# Reading a nanobody interface on a Clostridium DUF2922 protein

One phenylalanine stands out on the DUF2922 domain-containing protein from Clostridium gasigenes. It sits in a loop just past a helix, between an isoleucine and a leucine, offering a binder a run of greasy side chains. The binder here is a 125-residue nanobody. All structures and binding outcomes below come from computational prediction, and none has been measured.

Target sequence: MVERVLNMKFNDAAEGKFTFAIKDVKPEIKDEDIATAMESIITKDIFLSKGGKLRTKAEAKIVTKETTDVAL

Starting nanobody: AVQLQASGGGFVQPGGSLRLSCAASGFTGPILGMGWFRQAPGKEREFVSAIEVDDDSTYYADSVKGRFTISRDNSKNTVYLQMNSLRAEDTATYYCAALAIDFGSRGLLPVEVYWGQGTQVTVSS

Structure prediction before any mutation:
């Protein structure tokens, strides 16, 4: 079984970092899909933008985990 | 279906306390943040408080700082708003809102804002 997690990191207004993970992302996702989603999170995040927290994209990584059963 | 079920409103005297709850269900993707807005008759909806899901960072409007506390139950996708030292000007319909990924939409990573139906808070002598 392969698990695929997208980790997204943002810079907030206080120069801190905000990291968010999305589990079970599709393998078809391209760099531009991720960038577009991160911009949408910044734009549509009315809770955090009223607190002045998220401003820019810092980084994104896809982490894969493969689990293979071993016969005993 | 996505639902944000707000509860806990009611009638209270000035100086009293109420605790609002908002339970999230039916989401197809992760919730990024949750919060509360309020709207009094004839006024625009205004921000009250929010909490980020990842690190539980909290935010408050200046008008409620020191009186209201937002918290979250990580295991249940439920946020709470403890409202203390209530004043007549706190009278409003309180709406729960969530920012979330909607895997059911046509985008690969679509971000959406969802709103609950609201719960009435009335502060009067």
């Amino acid at each position: 079984m392969v698990e695929r997690v997208l980790n997204m990191k943002f810079n907030d207004a206080a120069e801190g970092k905000f990291t968010f993970a999305i589990k079970d992302v599709k393998p078809e996702i391209k760099d531009e899909d991720i960038a577009t989603a991160m911009e949408s999170i910044i734009t549509k995040d009315i809770f955090l933008s009223k607190g002045g927290k998220l401003r820019t994209k810092a980084e994104a990584k896809i982490v894969t985990k493969e689990t293979t059963d071993v016969a005993l | 279906a996505v639902q944000l079920q707000a509860s806990g409103g009611g009638f209270v005297q000035p100086g009293g306390s109420l605790r609002l709850s908002c339970a999230a269900s039916g989401f197809t993707g992760p919730i990024l943040g949750m919060g509360w807005f309020r709207q009094a008759p004839g006024k625009e909806r205004e921000f009250v408080s929010a909490i980020e899901v990842d690190d539980d960072s909290t935010y408050y409007a200046d008008s409620v700082k020191g009186r209201f506390t937002i918290s979250r139950d990580n295991s249940k996708n439920t946020v709470y708003l403890q409202m203390n030292s209530l004043r007549a000007e706190d009278t409003a319909t309180y709406y729960c809102a969530a920012l979330a990924i909607d895997f059911g939409s046509r985008g690969l990573l679509p971000v959406e804002v969802y709103w609950g139906q609201g719960t009435q808070v009335t502060v009067s002598s």

Numbering is sequential along each chain rather than by an antibody scheme. Each round modifies the parent sequence, meaning the best design so far.

## CDR1 and CDR2 against the target strands

The first substitution is L32I in CDR1, where leucine rests against target Phe20 and Ile41. Predicted affinity holds steady. Isoleucine keeps Phe20 and trades Ile41 for Ile22, while other contacts shuffle to no net benefit, so Leu32 stays.

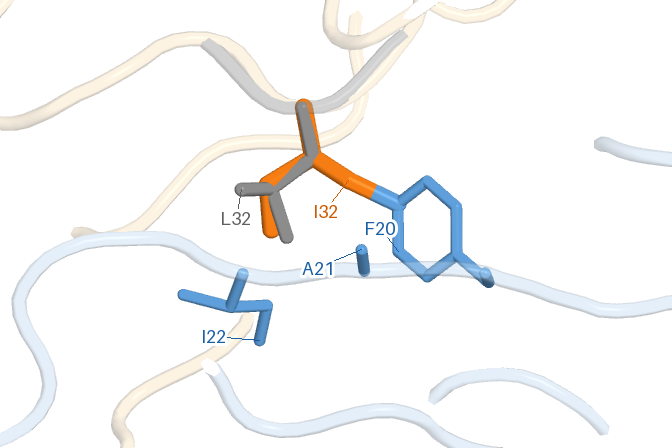
L32I near target Phe20, Ala21 and Ile22, with the old binder laid onto the new pose, the old side chain gray, the new one orange and target residues blue. Each close-up shows one of several predicted models, with close polar atoms joined by dashes; the description keeps to bonds found in a majority of the models.

L32M replaces the same leucine beside target Phe20 and Ile41. Introduced into the parent sequence, it produces no net change in modelled binding and is not kept. Methionine touches both residues, suggesting that this position accepts various medium-sized hydrophobic side chains.

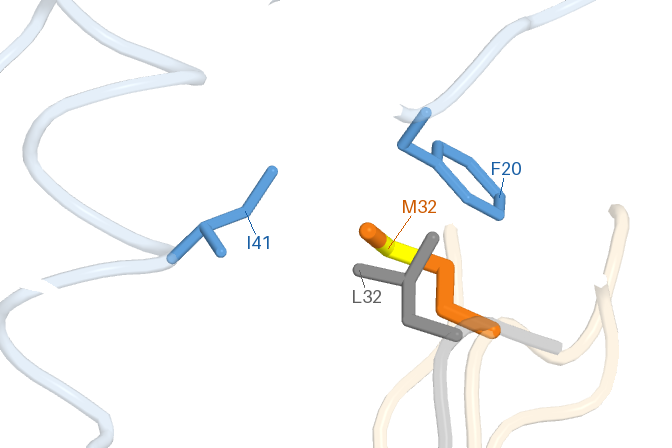
L32M beside target Phe20 and Ile41.

Next come D54H in CDR2 and A97I in CDR3. The aspartate lies against target Phe18, and the alanine just grazes target Phe47. Set against the parent sequence, this variant is predicted to be an equivalent binder. His54 reaches target Phe18 and Phe20 and Ile97 meets target Ile46, but binder Tyr59 loses target Leu48. Neither substitution is retained.

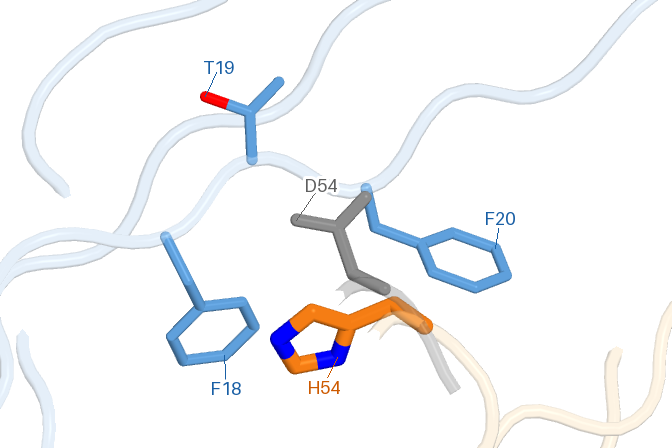
D54H beside target Phe18, Thr19 and Phe20.

## CDR3 around the target helix

E112Y replaces a CDR3 glutamate that only brushes target Lys44. This binder is expected to bind about as strongly as the parent sequence, which stays in place. The tyrosine finds no lasting partner, although binder Leu99 picks up target Ile46.

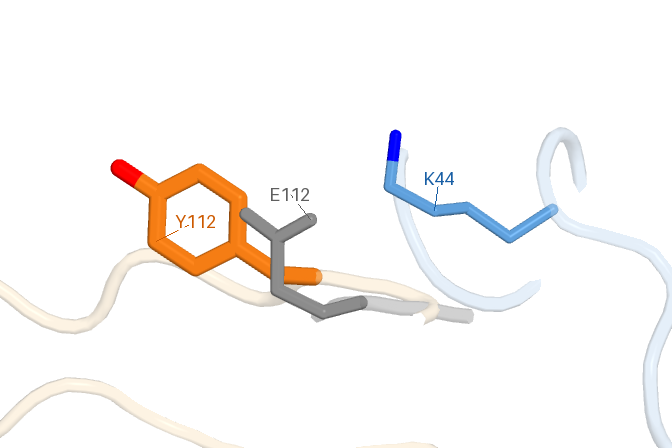
E112Y near target Lys44.

The binder is next modified through M34Y and V111M. Met34 in CDR1 scarcely reaches target Phe47, whereas Val111 in CDR3 sits on target Ser40 and Ile41 and makes a backbone hydrogen bond to Lys44. Computed affinity falls, and the pair is dropped. The variant cannot be placed reliably on the target. Crowding is plausible, but either larger side chain could be responsible.

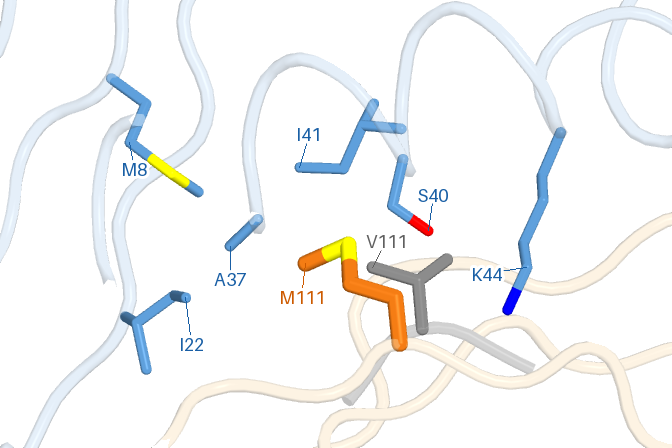
V111M among target residues including Ala37, Ser40, Ile41 and Lys44.

F103Y adds a hydroxyl to a CDR3 ring that leans on target Ile22. In the parent sequence it produces a gain in predicted binding, and it is carried forward. Tyr103 itself has no stable target contact. Elsewhere, binder Glu52 meets target Phe20, binder Tyr59 meets target Phe18, and binder Glu112 forms a salt bridge with target Lys44. Perhaps the more polar ring, by leaving Ile22, lets the nanobody settle differently.

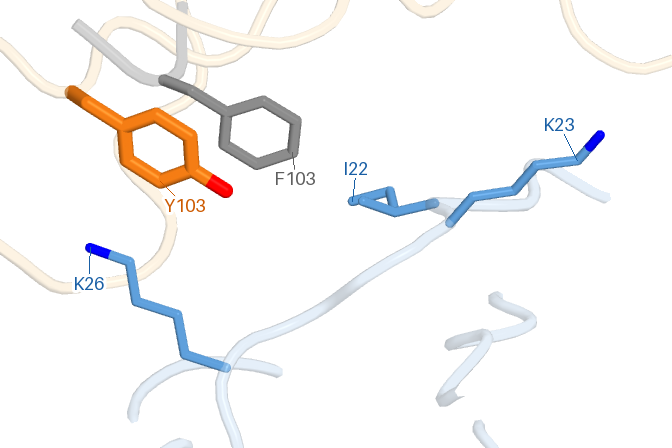
F103Y near target Ile22, Lys23 and Lys26.

E112T replaces the glutamate now paired with target Lys44. Compared with the parent sequence, the variant is a weaker binder in the prediction, so Glu112 stays. Threonine makes no consistent contact. The lost salt bridge may contribute, but so may the effect of a short, branched side chain on the loop.

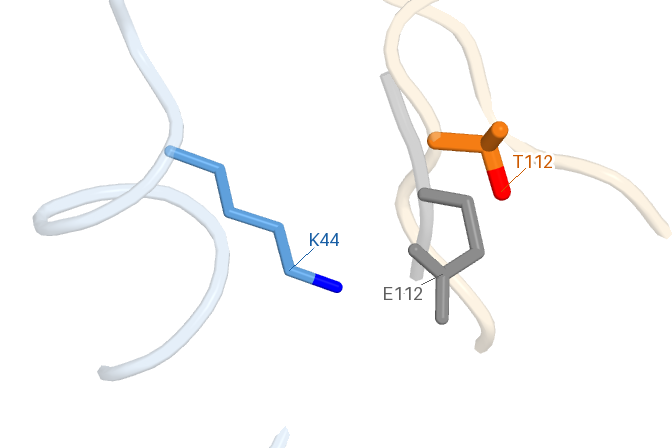
E112T near target Lys44.

Y103D and V111Y are evaluated together. Tyr103 has no regular partner, while Val111 nestles against target Ala37, Ser40 and Ile41, its backbone bonded to Lys44. This binder is predicted to bind far more weakly and is discarded. No trustworthy pose emerges. Tyrosine may be too bulky against the helix, though its effect cannot be separated from the new charge at 103.

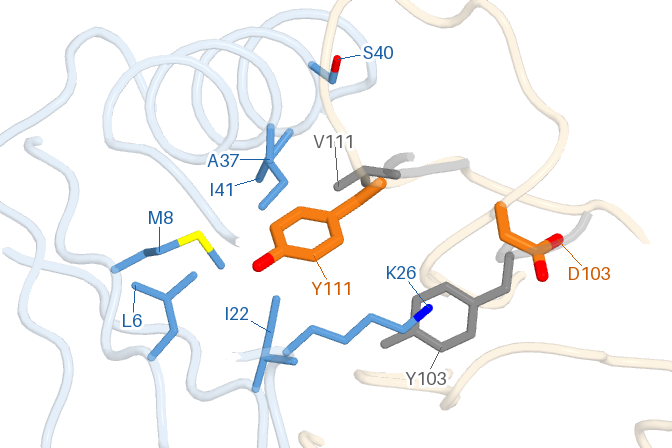
V111Y and Y103D, laid onto the earlier design's pose, with target residues including Ile22, Lys26, Ala37 and Ile41.

Another CDR3 pair follows, I101Y and L108N. Ile101 touches target Ile22, and Leu108 lies along target loop residues Glu28 and Ile29. Modelled affinity falls sharply, and neither is kept. The binding geometry is uncertain, so it is only an inference that swapping aliphatic side chains for more polar ones spoils the packing.

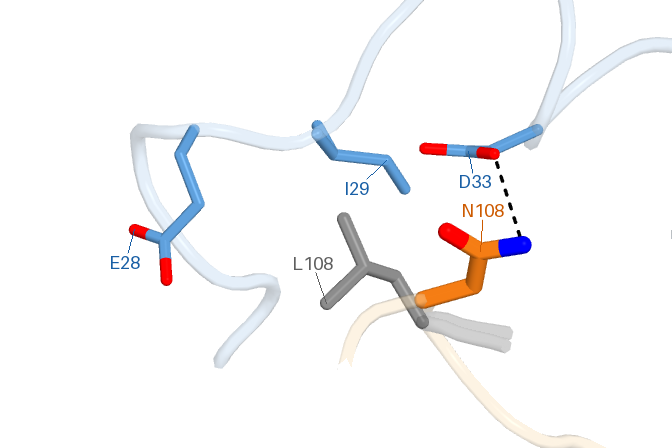
L108N near target Glu28, Ile29 and Asp33.

L99H alters the CDR3 leucine that contacts target Phe47, the loop phenylalanine. Introduced into the parent sequence, it produces a loss in computed binding, so Leu99 remains. There is no dependable pose to inspect, but a polar imidazole probably suits this oily surface poorly.

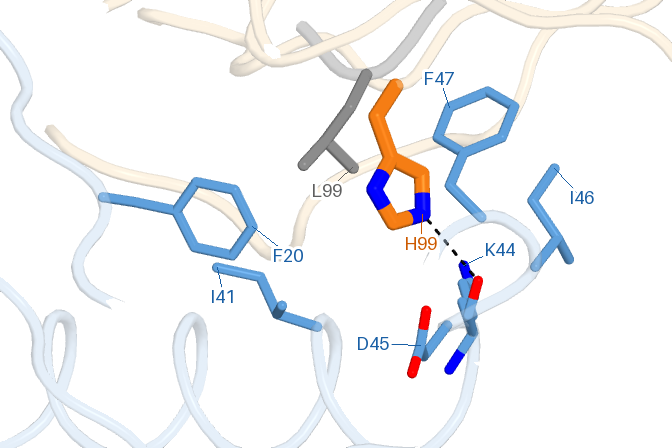
L99H among target residues including Phe20, Ile41, Ile46 and Phe47.

## CDR2 at the strand backbone

E52K reverses the charge of a CDR2 residue resting on target Phe20. Set against the parent sequence, the variant is a stronger predicted binder and takes its place. Lys52 lies against target Phe18, Phe20 and Phe47 and hydrogen-bonds to the backbone of Thr19. Binder Asp54 also gains a hydrogen bond, to the backbone of target Ala21. Lysine likely fits because its long hydrocarbon stem can cover aromatic rings while its amine reaches a carbonyl.

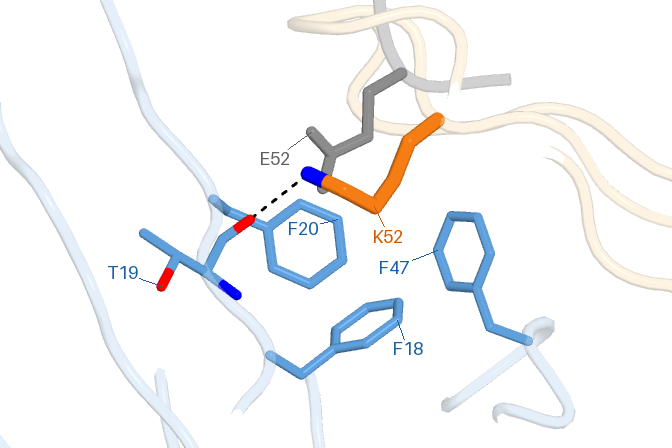
E52K with target Phe18, Thr19, Phe20 and Phe47.

## The CDR loops at the rim and center of the interface

D102S changes a CDR3 aspartate with no persistent target contact. This binder is expected to bind more weakly than the parent sequence and is set aside. Serine has no partner either, and binder Lys52 loses target Phe47. Direct contacts at 102 do not explain the result, though aspartate may help shape the loop.

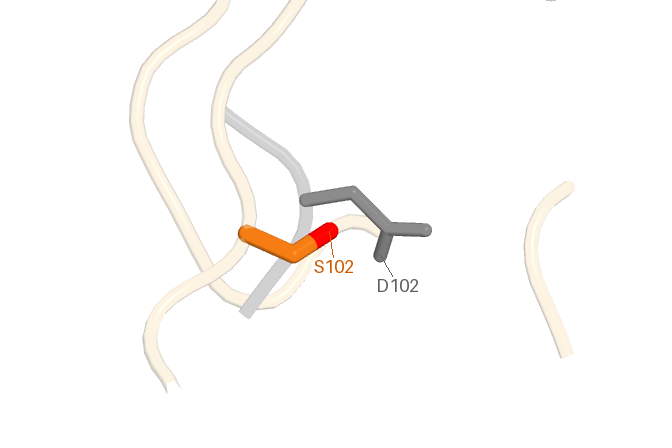
D102S, with no target residue close enough to be drawn.

With R106G, the binder gives up a CDR3 side chain that likewise has no firm hold on the target. Predicted affinity holds steady, and Arg106 stays. Glycine makes no contact of note. Binder Leu99 gains target Phe20 and Phe47, possibly offsetting losses elsewhere: binder Phe47 and Lys52 leave target Phe47, and binder Leu109 leaves target Ile29.

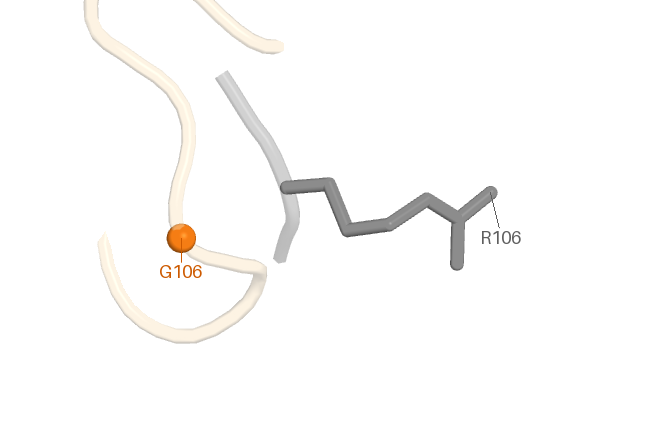
R106G, with no target residue near enough to show.

I101W and E112F replace the isoleucine on target Ile22 and the glutamate bridged to target Lys44. Together they produce a loss in modelled binding and are dropped. Trp101 reaches target Leu6, Met8 and Ala37 instead, while Phe112 finds no stable partner. Binder Leu108 comes off target Glu28 and Ile29, and binder Lys52 off target Phe47. CDR3 may be displaced, but neither substitution can be blamed alone.

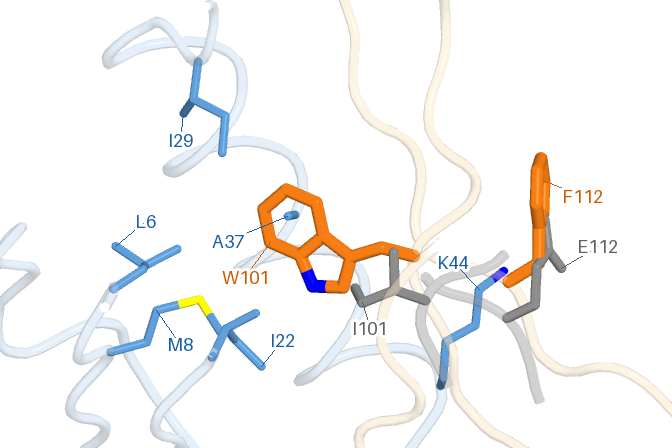
I101W and E112F with target residues including Leu6, Met8, Ile22, Ala37 and Lys44.

E112K puts a positive charge in place of that same partner of target Lys44. Against the parent sequence, the variant is computed to be an equivalent binder and is not adopted. The salt bridge disappears, as does the backbone hydrogen bond from binder Val111, while binder Leu99 gains target Phe20 and Phe47. The bridge therefore looks dispensable here, and its loss is an incomplete explanation for E112T.

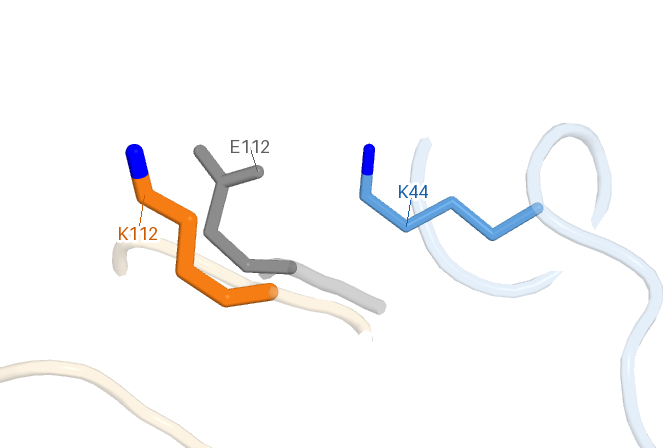
E112K near target Lys44.

V53W in CDR2 and A100S in CDR3 are evaluated together, both at positions without sustained target contact. This binder is predicted to bind more strongly and becomes the parent sequence. Neither new residue engages the target steadily. Binder Pro30, Leu99 and Val111 gain packing against target Ile22, Phe20 and Lys44 respectively, while some other contacts lapse. The benefit seems indirect, perhaps through loop shape, and cannot be assigned to either substitution.

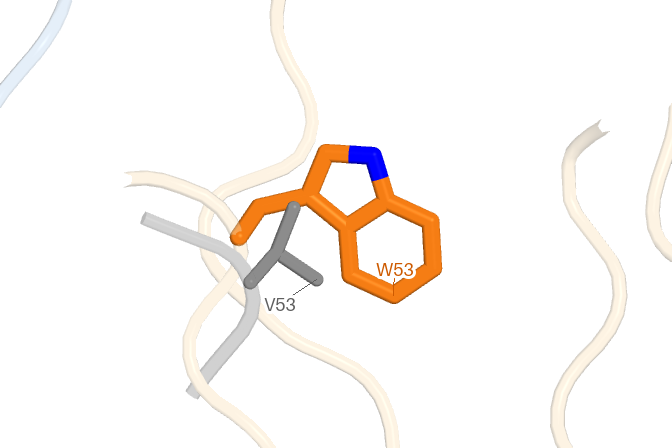
V53W, with no target residue within drawing range.

L99S shortens a leucine now surrounded by target Phe20, Ile41, Ile46 and Phe47. Predicted affinity falls steeply, so leucine stays. Serine only skims Phe47, and renewed contacts from binder Val111 to target Ser40 and Lys44 do not compensate. Together with L99H, this suggests that the patch needs a substantial nonpolar side chain.

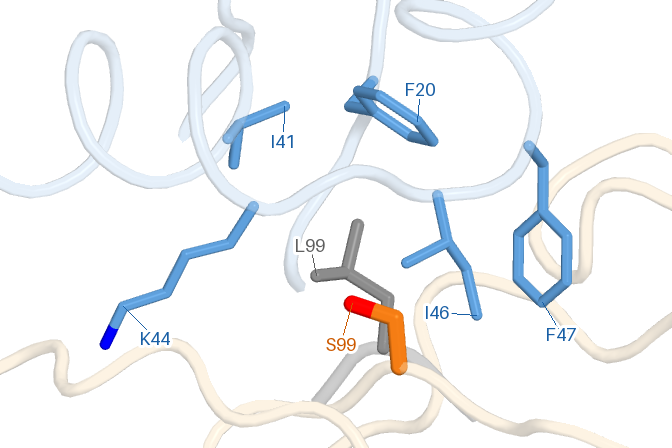
L99S among target Phe20, Ile41, Lys44, Ile46 and Phe47.

Y103F removes the hydroxyl from a tyrosine that by now rests against target Lys26. Introduced into the parent sequence, it produces a loss in expected binding and is not kept. The phenylalanine returns to target Ile22. This agrees with F103Y and suggests that the hydroxyl influences where the ring settles.

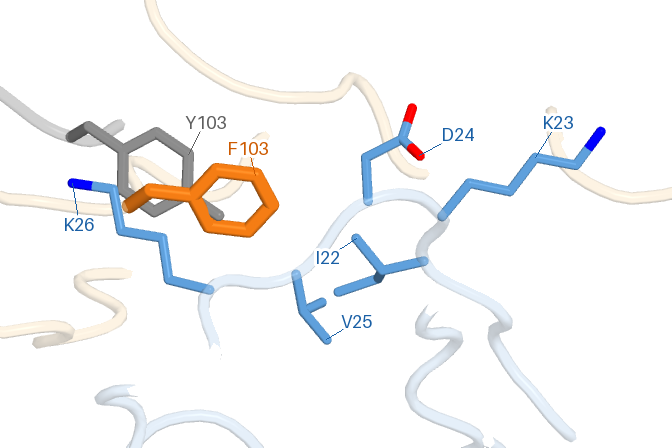
Y103F near target Ile22, Lys23 and Lys26, with the old binder laid onto the new pose.

## The interface as a whole

The best design carries E52K, V53W, A100S and F103Y. Its predicted binding is far better than that of the starting nanobody, with moderate confidence in the modelled interface.

Final nanobody: AVQLQASGGGFVQPGGSLRLSCAASGFTGPILGMGWFRQAPGKEREFVSAIKWDDDSTYYADSVKGRFTISRDNSKNTVYLQMNSLRAEDTATYYCAALSIDYGSRGLLPVEVYWGQGTQVTVSS

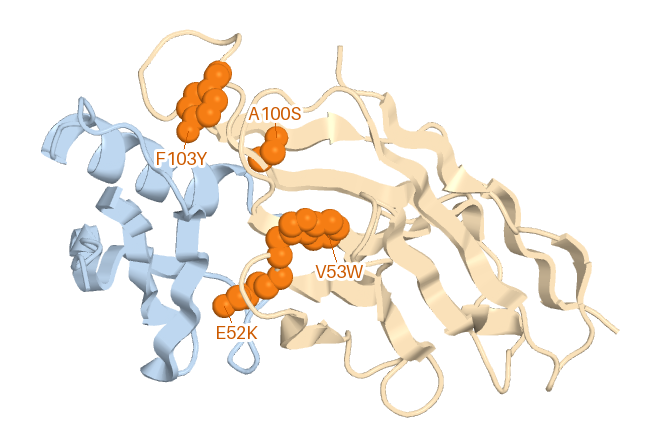
The final complex, with the target pale blue, the binder pale orange and side chains that differ from the start as orange spheres.

The predictions favor hydrophobic coverage of target Phe20, Ile41, Ile46 and Phe47, centered on binder Leu99. A medium-sized hydrophobic residue at binder position 32 supports it, while binder Phe37, Ala50 and Val113 cover the target loop. Along the strand, they favor lysine at binder position 52, combining packing on aromatic rings with a hydrogen bond to the backbone. They also prefer tyrosine over phenylalanine at 103, and Trp53 with Ser100 as a pair.

Aliphatic residues at binder positions 101, 108 and 111 appear worth preserving, although they were only changed in paired substitutions. Asp102 is favored over serine despite lacking a direct partner, and position 112 tolerates losing its salt bridge with lysine, though threonine fares worse. Above all, the predictions argue against polar residues at 99 and, more tentatively, against added bulk at 101 and 111, where CDR3 meets target Ile22 and the helix.